# Substitutions in a nanobody against an EF-hand protein

The target is an EF-hand domain-containing protein from Pentapetalae.

Target sequence: MAEDPQDVADRERIFKRFDANGDGQISSAELGEALKALGSVTAEEVQRMMEEIDTDGDGYISYAEFTEFAKANRGLLRDVAKIF

Starting nanobody (the binder), with both chains numbered sequentially: QVQLQESGGGLVQAGGSLRLSCAASGTIIIFFDMGWYRQAPGKQREWVAGIGFSGKTTYADFVKGRFTISRDNAKNTVFLQMNSLKPEDTAVYYCNRALGGEASPDAPWGKGTQVTVSS

Predicted starting complex, target first:
């Protein structure tokens, strides 16, 4: 019923890492820059990821959208948290 | 640079099983769609299975429930569990990053791993 506090903390930390300018949203550019720091990535691959997470299609990932993605993908988010 | 190392192939009798592995370096696969492909002699490379970065799996029609794609993000490795193998499955198997169900054009192919299924 209640969400695991560690999952909540990890999700917040990951979101803040991608939200480089601290405006509460993740742009395609911010996502791309963060991923390039971890290895090679193409603009098309960044866009593929944006399309899955940005459900309202406004070109930005809100914390609410990220939260819904994270809840649907707990295993992935736990693995990502080990990187960040 | 991205490098992919396939392993786990071999000679097996029809009805047998093999588990293929694809160890990646120079990339972190957790952020990408990944796929398995195969190429028999004289034939074009064909898609076998895919796994999206969010964990969704897809399979070519000829798999018919016999193969399972998976990954271990901590080991940066993708797997293909192959059961109920048939002689028609004989091919070199490759993994690669995928985009829209096709191999990413910027990712190099590995050497592949030979699977040979005898009758």
């Amino acid at each position: 019923m209640a969400e695991d506090p560690q999952d909540v903390a990890d999700r917040e930390r990951i979101f803040k890492r991608f939200d480089a300018n601290g405006d509460g949203q993740i742009s395609s550019a911010e996502l791309g820059e963060a991923l390039k720091a971890l290895g090679s990535v193409t603009a098309e691959e960044v866009q593929r990821m944006m399309e899955e997470i940005d459900t309202d299609g406004d070109g930005y990932i809100s914390y609410a959208e990220f939260t819904e993605f994270a809840k649907a993908n707990r295993g992935l988010l736990r693995d990502v948290a080990k990187i960040f | 640079q991205v490098q992919l190392q396939e392993s786990g192939g071999g000679l097996v009798q029809a009805g047998g099983s093999l588990r293929l592995s694809c160890a990646a370096s120079g990339t972190i696969i957790i952020f990408f769609d990944m796929g398995w492909y195969r190429q028999a002699p004289g034939k074009q490379r064909e898609w076998v299975a895919g796994i999206g970065f969010s964990g969704k799996t897809t399979y070519a029609d000829f798999v018919k429930g016999r193969f399972t794609i998976s990954r271990d993000n901590a080991k940066n490795t993708v797997f293909l569990q192959m059961n109920s193998l048939k002689p028609e499955d004989t091919a070199v198997y490759y993994c690669n990053r995928a985009l829209g169900g096709e191999a990413s054009p910027d990712a190099p192919w590995g050497k592949g791993t030979q699977v040979t299924v005898s009758s």

All structures and binding effects described here are inferred by computation rather than measured.

## Variant 1

The binder's R97, in CDR3, forms a salt bridge with target E45. What does R97→L do to binding?

Prediction: It severely impairs binding, and the starting design remains the incumbent. No reliable bound structure emerges. Leucine cannot pair with a carboxylate, so the missing salt bridge is the likely cause.

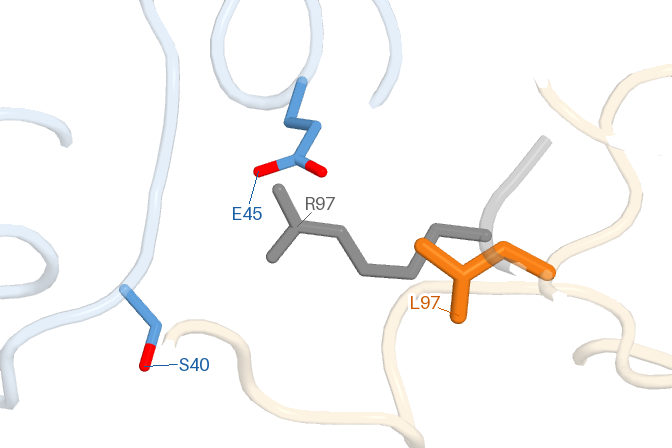
R97→L near target S40 and E45, with the old side chain gray, the new one orange and target residues blue. These views use one predicted model apiece and draw its polar contacts as dashes; the text counts only contacts that most of the models share.

## Variant 2

The binder's F32, in CDR1, rests against target V41 and E45. How does binding shift, if at all, with F32→Y?

Prediction: It shifts sharply downward, so F32 stays. The model cannot place this variant with confidence. Tyrosine adds only a hydroxyl, which may lack room or a hydrogen-bond partner here.

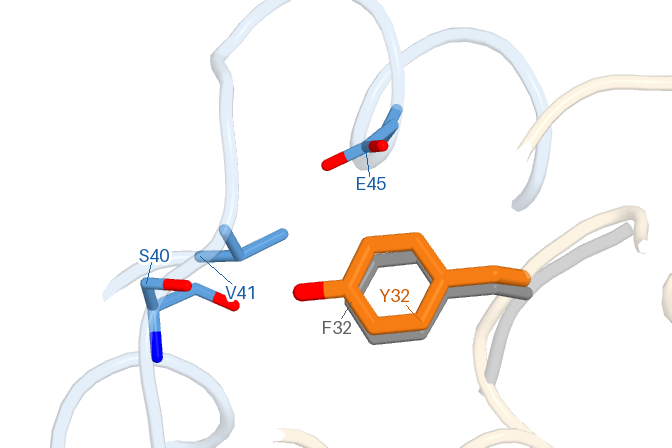
F32→Y, overlaid on the earlier design's pose, with target S40, V41 and E45.

## Variant 3

The binder's D106, in CDR3, touches target T42. Does D106→E cost anything in binding?

Prediction: Binding holds about level, and the incumbent stands. Glutamate keeps the charge and the T42 contact, which probably explains the tolerance. Elsewhere, the salt bridge from binder K56 to target E52 disappears without evident penalty.

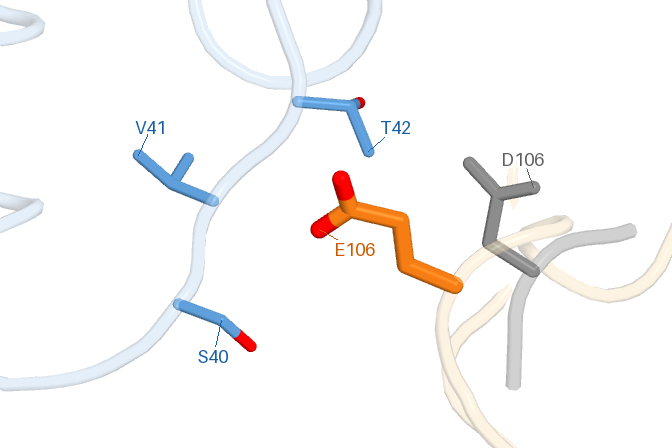
D106→E with target S40, V41 and T42.

## Variant 4

In CDR1, the binder's I28 contacts target L38, while I30 meets target L76, D79 and V80. Is I28→M/I30→W expected to enhance or reduce affinity?

Prediction: It is expected to reduce affinity greatly, and neither substitution is kept. The binding geometry is uncertain. Tryptophan may be too bulky for its site, but this pair cannot separate the two effects.

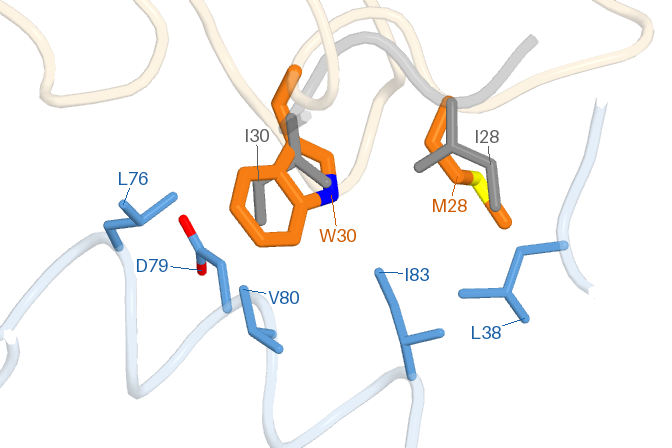
I28→M/I30→W, overlaid on the earlier design's pose, with target L38, L76, D79, V80 and I83.

## Variant 5

The binder's S54, in CDR2, hydrogen-bonds to target E52 and touches F69. Does S54→T outperform the incumbent?

Prediction: Yes, by a wide margin, and it becomes the incumbent. Threonine lies against target E52, F69 and N73, although the hydrogen bond is gone. Its extra methyl group plausibly fills a small space between these helical residues.

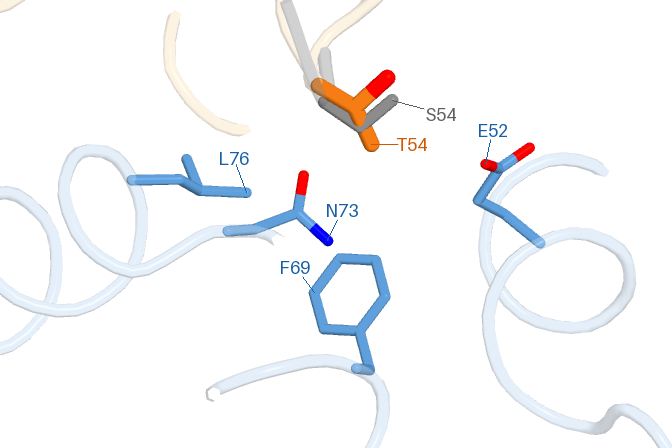
S54→T with target E52, F69, N73 and L76.

## Variant 6

The binder's S104, in CDR3, only grazes target T42 and E45. What effect does S104→L have on binding?

Prediction: It impairs binding and is not adopted. Leucine makes fuller contact with target E45, so the contacts alone do not explain the decline.

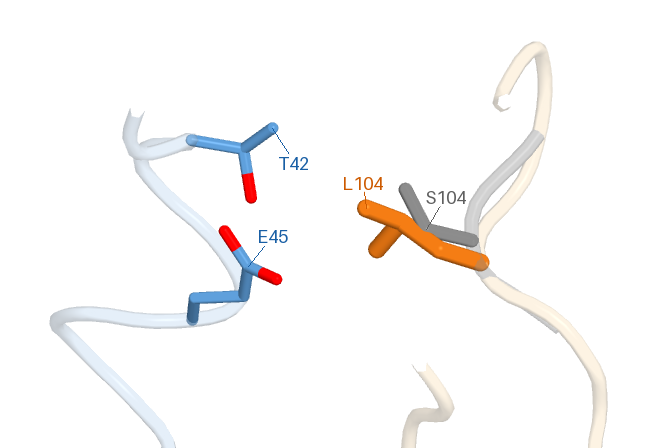
S104→L with target T42 and E45.

## Variant 7

In the incumbent, binder R97 pairs with target E45 and hydrogen-bonds to the backbone of target S40. Which way, if any, does R97→F move binding?

Prediction: It moves steeply downward, so arginine stays. No trustworthy arrangement of the complex is found. Phenylalanine offers bulk but neither a positive charge nor a side-chain hydrogen-bond donor, which this site appears to need.

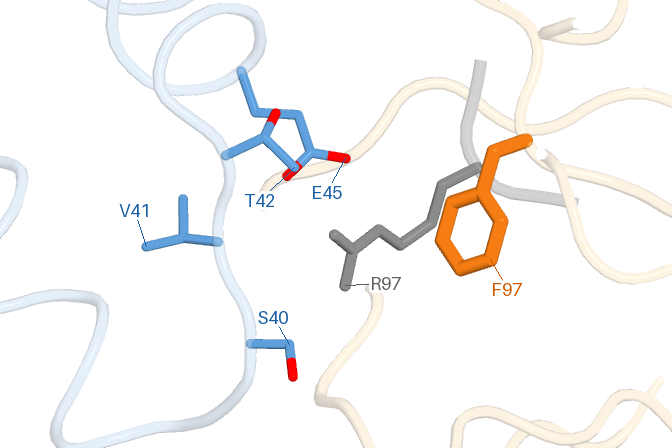
R97→F with target S40, V41, T42 and E45.

## Variant 8

The binder's F53, in CDR2, spans target R48, M49, E52, F69 and L76. Its L99, in CDR3, lies against target E44 and R48. Does F53→L/L99→Y carry a binding cost?

Prediction: Yes, a heavy one, and both substitutions are dropped. Y99 keeps the same partners, but L53 no longer reaches target R48 or L76. Binder T54 and K56 also lose hold of target E52. The smaller leucine may underfill its site, though tyrosine could share the blame.

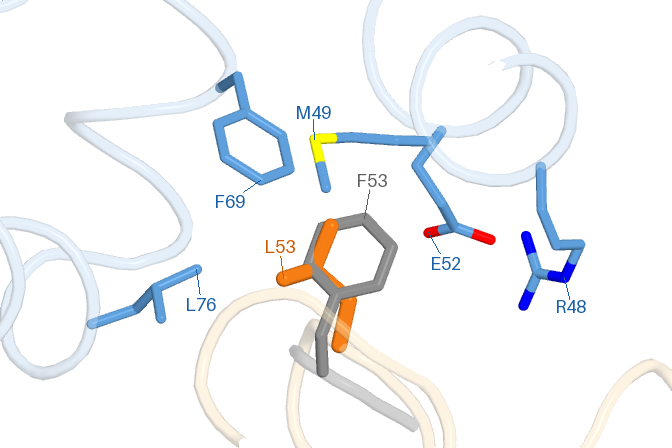
F53→L with target R48, M49, E52, F69 and L76.

## Variant 9

The binder's I30 now sits against target L76, D79, V80 and I83. Should I30→L raise or lower affinity?

Prediction: It is expected to do neither, and isoleucine stays. Leucine keeps these contacts except V80. Binder F31 also loses V80, and the binder's framework N73 loses its hydrogen bond to target D79. A hydrophobic side chain of the same size seems sufficient despite these shifts.

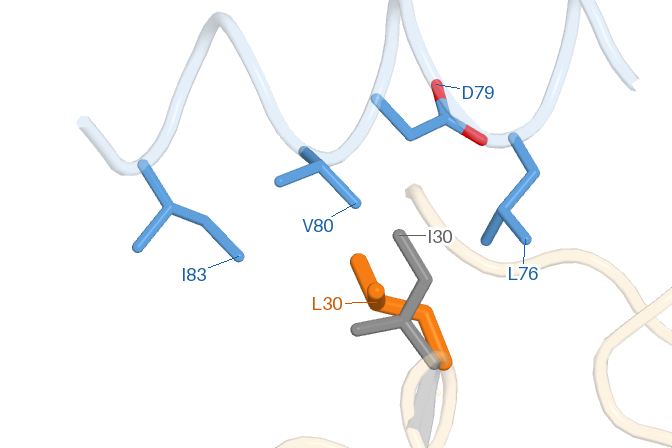
I30→L with target L76, D79, V80 and I83.

## Variant 10

The binder's R97 still links target E45 and the S40 backbone. Does R97→I bind better than the incumbent?

Prediction: No, it falls far behind and is discarded. Isoleucine only brushes E45. Binder I28 also loses target L38, and binder T54 loses target E52 and N73. All the hydrophobic replacements fare badly, suggesting that arginine's polar interactions help position the whole binder.

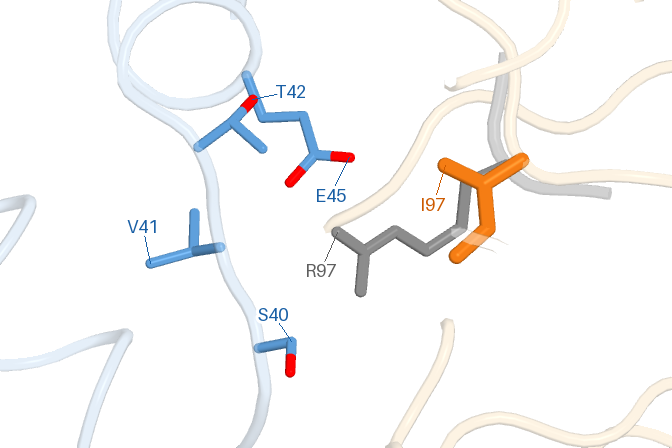
R97→I with target S40, V41, T42 and E45.

## Variant 11

The binder's I30 contacts target L76, D79, V80 and I83, and its L99 contacts target E44 and R48. What does I30→F/L99→Y do to binding?

Prediction: It weakens binding greatly, leaving the incumbent in place. Both rings retain the old partners, but binder I28 loses target L38 and binder F31 loses target M49. F30 may displace its CDR1 neighbours. However, Y99 also appears in variant 8, so neither substitution can be singled out.

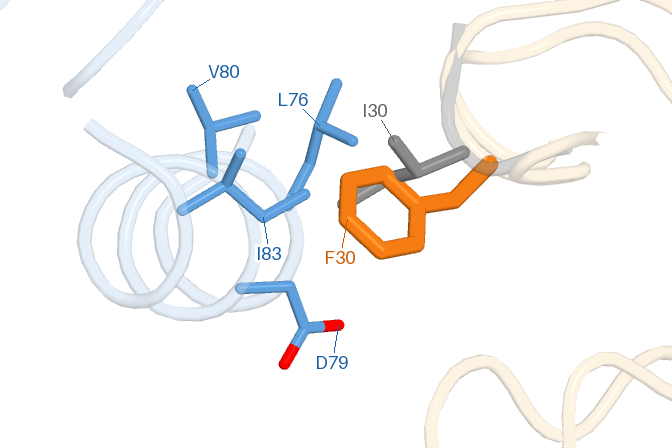
I30→F with target L76, D79, V80 and I83.

## Variant 12

The binder's I28 nestles against target L38 and I83. How does binding respond to I28→M alone?

Prediction: It shifts upward, and this variant becomes the incumbent. Methionine keeps I83 but loses L38, while binder D106 regains target T42. The contacts do not clearly explain the gain, though an unbranched chain may fit more easily. The result points toward tryptophan as the problem in variant 4, albeit on a different background.

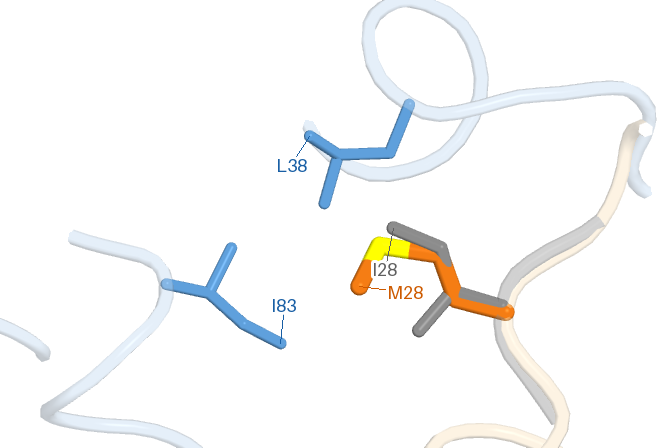
I28→M with target L38 and I83.

## Variant 13

The binder's F31, in CDR1, sits among hydrophobic target residues L35, L38, M49, V80 and I83. Is any binding lost with F31→P?

Prediction: Yes, binding is lost, so F31 stays. Proline reaches only L38 and M49, and binder I30 loses target L76 and V80. A backbone hydrogen bond appears between binder M28 and target L38 but does not compensate. Proline is probably too short for this pocket and may also reshape the loop.

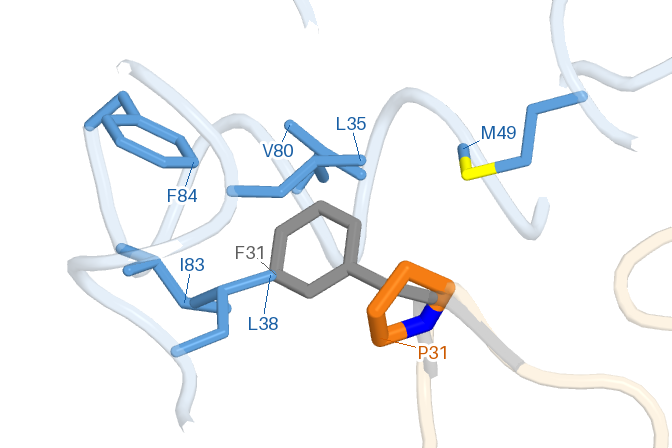
F31→P with target L35, L38, M49, V80, I83 and F84.

## Variant 14

The binder's D33, in CDR1, lies against target R48 and forms a salt bridge with it. Is D33→Q likely to strengthen or weaken affinity?

Prediction: It is expected to weaken affinity greatly and is not kept. Neutral glutamine scarcely meets R48. Binder F53 loses R48 too, and binder T54 loses target E52, although binder L99 gains target E45. Aspartate's charge may hold the arginine where neighbouring side chains can rest on it.

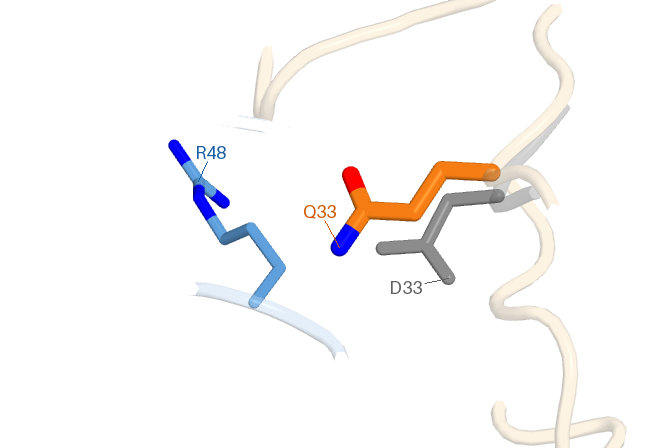
D33→Q with target R48.

## Variant 15

The binder's F31 occupies the pocket lined by target L35, L38, M49, V80 and I83. Does F31→M outperform the incumbent?

Prediction: No, they perform alike, and phenylalanine stays. Methionine trades target I83 for L76 and keeps the other partners. Binder T27 and M28 gain hydrogen bonds to the backbone of target L38, and binder I30 now touches that residue. Taken with proline, this suggests that hydrophobic reach matters more than aromaticity.

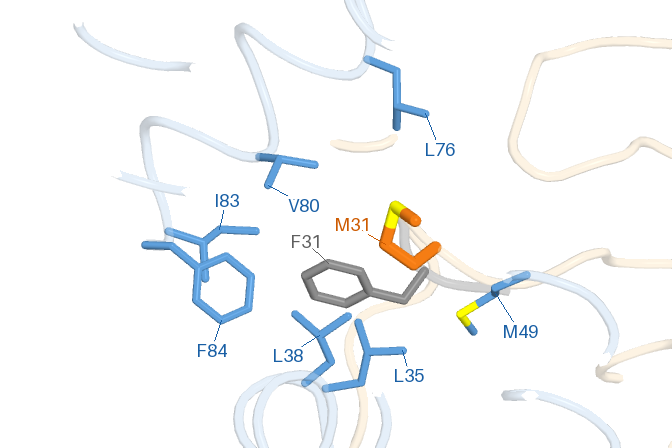
F31→M with target L35, L38, M49, L76, V80, I83 and F84.

## Variant 16

The binder's G26, in CDR1, makes glancing contact with target G39. How does G26→L affect binding?

Prediction: It badly impairs binding, so glycine stays. Leucine finds no lasting target partner, and binder D106 loses target T42. These small changes do not explain so large a drop. Glycine may permit a backbone shape that leucine disfavors.

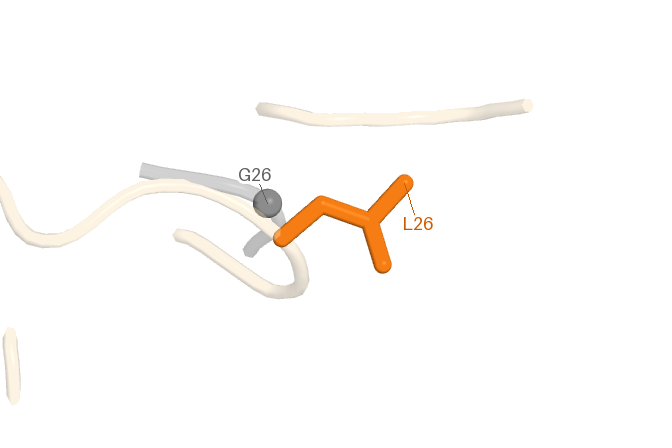
G26→L, with no target residue close enough to be drawn.

## Variant 17

The binder's T54 fits against target E52, F69 and N73. Does binding shift with T54→R?

Prediction: It shifts far downward, and threonine stays. Arginine keeps those partners and adds a salt bridge to target E52 and a hydrogen bond to target N73, but binder F53 loses target R48. Since serine also hydrogen-bonds to E52 yet trails threonine, compact fit probably matters more here than polar bonding.

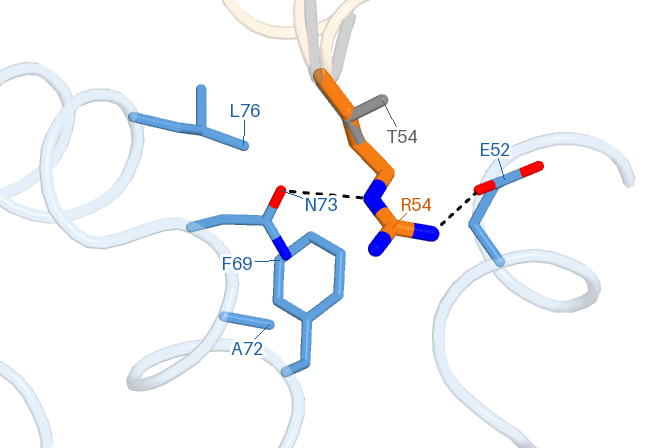
T54→R with target E52, F69, A72, N73 and L76.

## Variant 18

The binder's G52, in CDR2, has no persistent contact with the target. Does G52→S cost any binding?

Prediction: Binding holds about steady, and the incumbent is unchanged. Serine just skims target R48. There appears to be room for a small side chain, but little for it to gain.

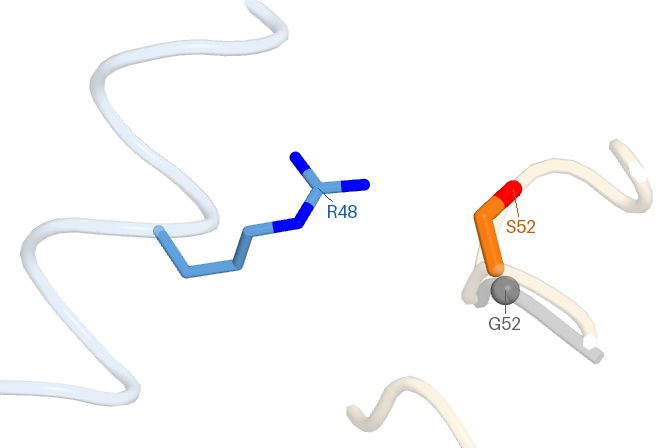
G52→S with target R48.

## Variant 19

The binder's T27, in CDR1, has no stable target partner, while its S104 now hydrogen-bonds to target E45. Is T27→F/S104→L expected to enhance or reduce affinity?

Prediction: It is expected to enhance affinity, and the pair enters the incumbent. F27 lightly touches target G39 and S40, and L104 rests on E45. Binder G26 gains a backbone hydrogen bond with target S40, and binder R97 engages S40 more fully, while binder D106 loses target T42. A closer fit to the S40 loop may explain the gain. S104→L alone was unfavorable on an earlier background and T27→F is never tried alone, so the credit belongs to the pair.

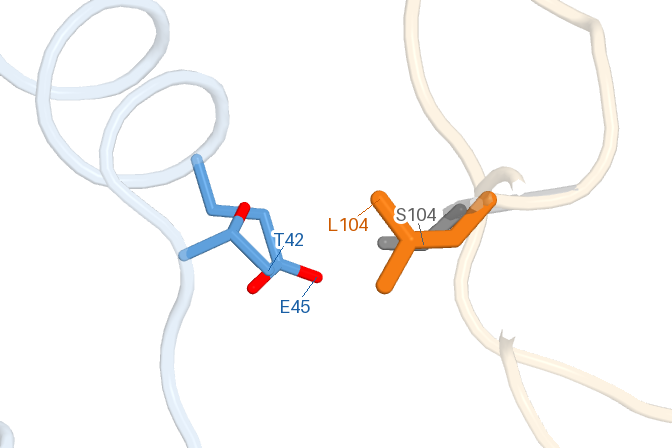
S104→L with target T42 and E45.

## What the predictions favor for this target

The best design overall is variant 19, carrying T27→F/I28→M/S54→T/S104→L. It is predicted to bind far better than the starting nanobody, with a confidently modelled interface.

Final sequence: QVQLQESGGGLVQAGGSLRLSCAASGFMIIFFDMGWYRQAPGKQREWVAGIGFTGKTTYADFVKGRFTISRDNAKNTVFLQMNSLKPEDTAVYYCNRALGGEALPDAPWGKGTQVTVSS

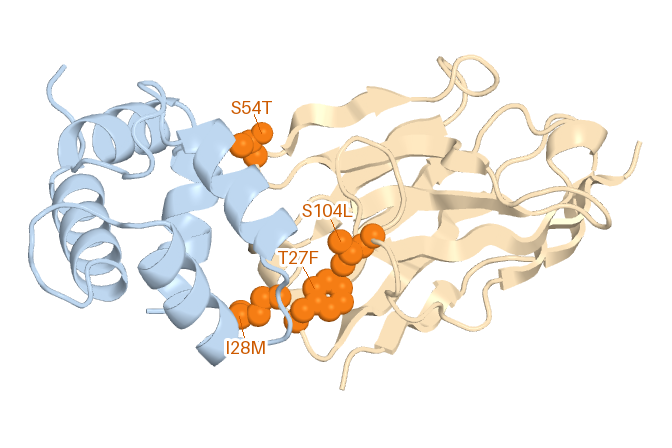
The whole final complex, with the target pale blue, the binder pale orange and side chains that differ from the start as orange spheres.

The predictions favor hydrophobic CDR1 side chains against the target's L35, L38, M49, L76, V80 and I83. Binder position 31 needs reach, which phenylalanine or methionine supplies. Position 30 accepts isoleucine or leucine, and position 28 prefers methionine to isoleucine. In CDR2, the best design keeps F53 against target M49 and F69, with a compact threonine at 54 beside target E52, F69 and N73.

They also favor matched charges: binder R97 with target E45, and binder D33 with target R48. The best design further engages target S40 through binder G26 and R97, and carries F27 and L104 together.

Substitutions to avoid, on these predictions, are hydrophobic residues at binder position 97, glutamine at 33, proline at 31, tyrosine at 32, leucine at 26 and arginine at 54. Aromatic residues at 30 and 99 and leucine at 53 are suspect, though tested only in pairs. An added contact is not enough by itself, as even a new salt bridge can accompany much weaker predicted binding.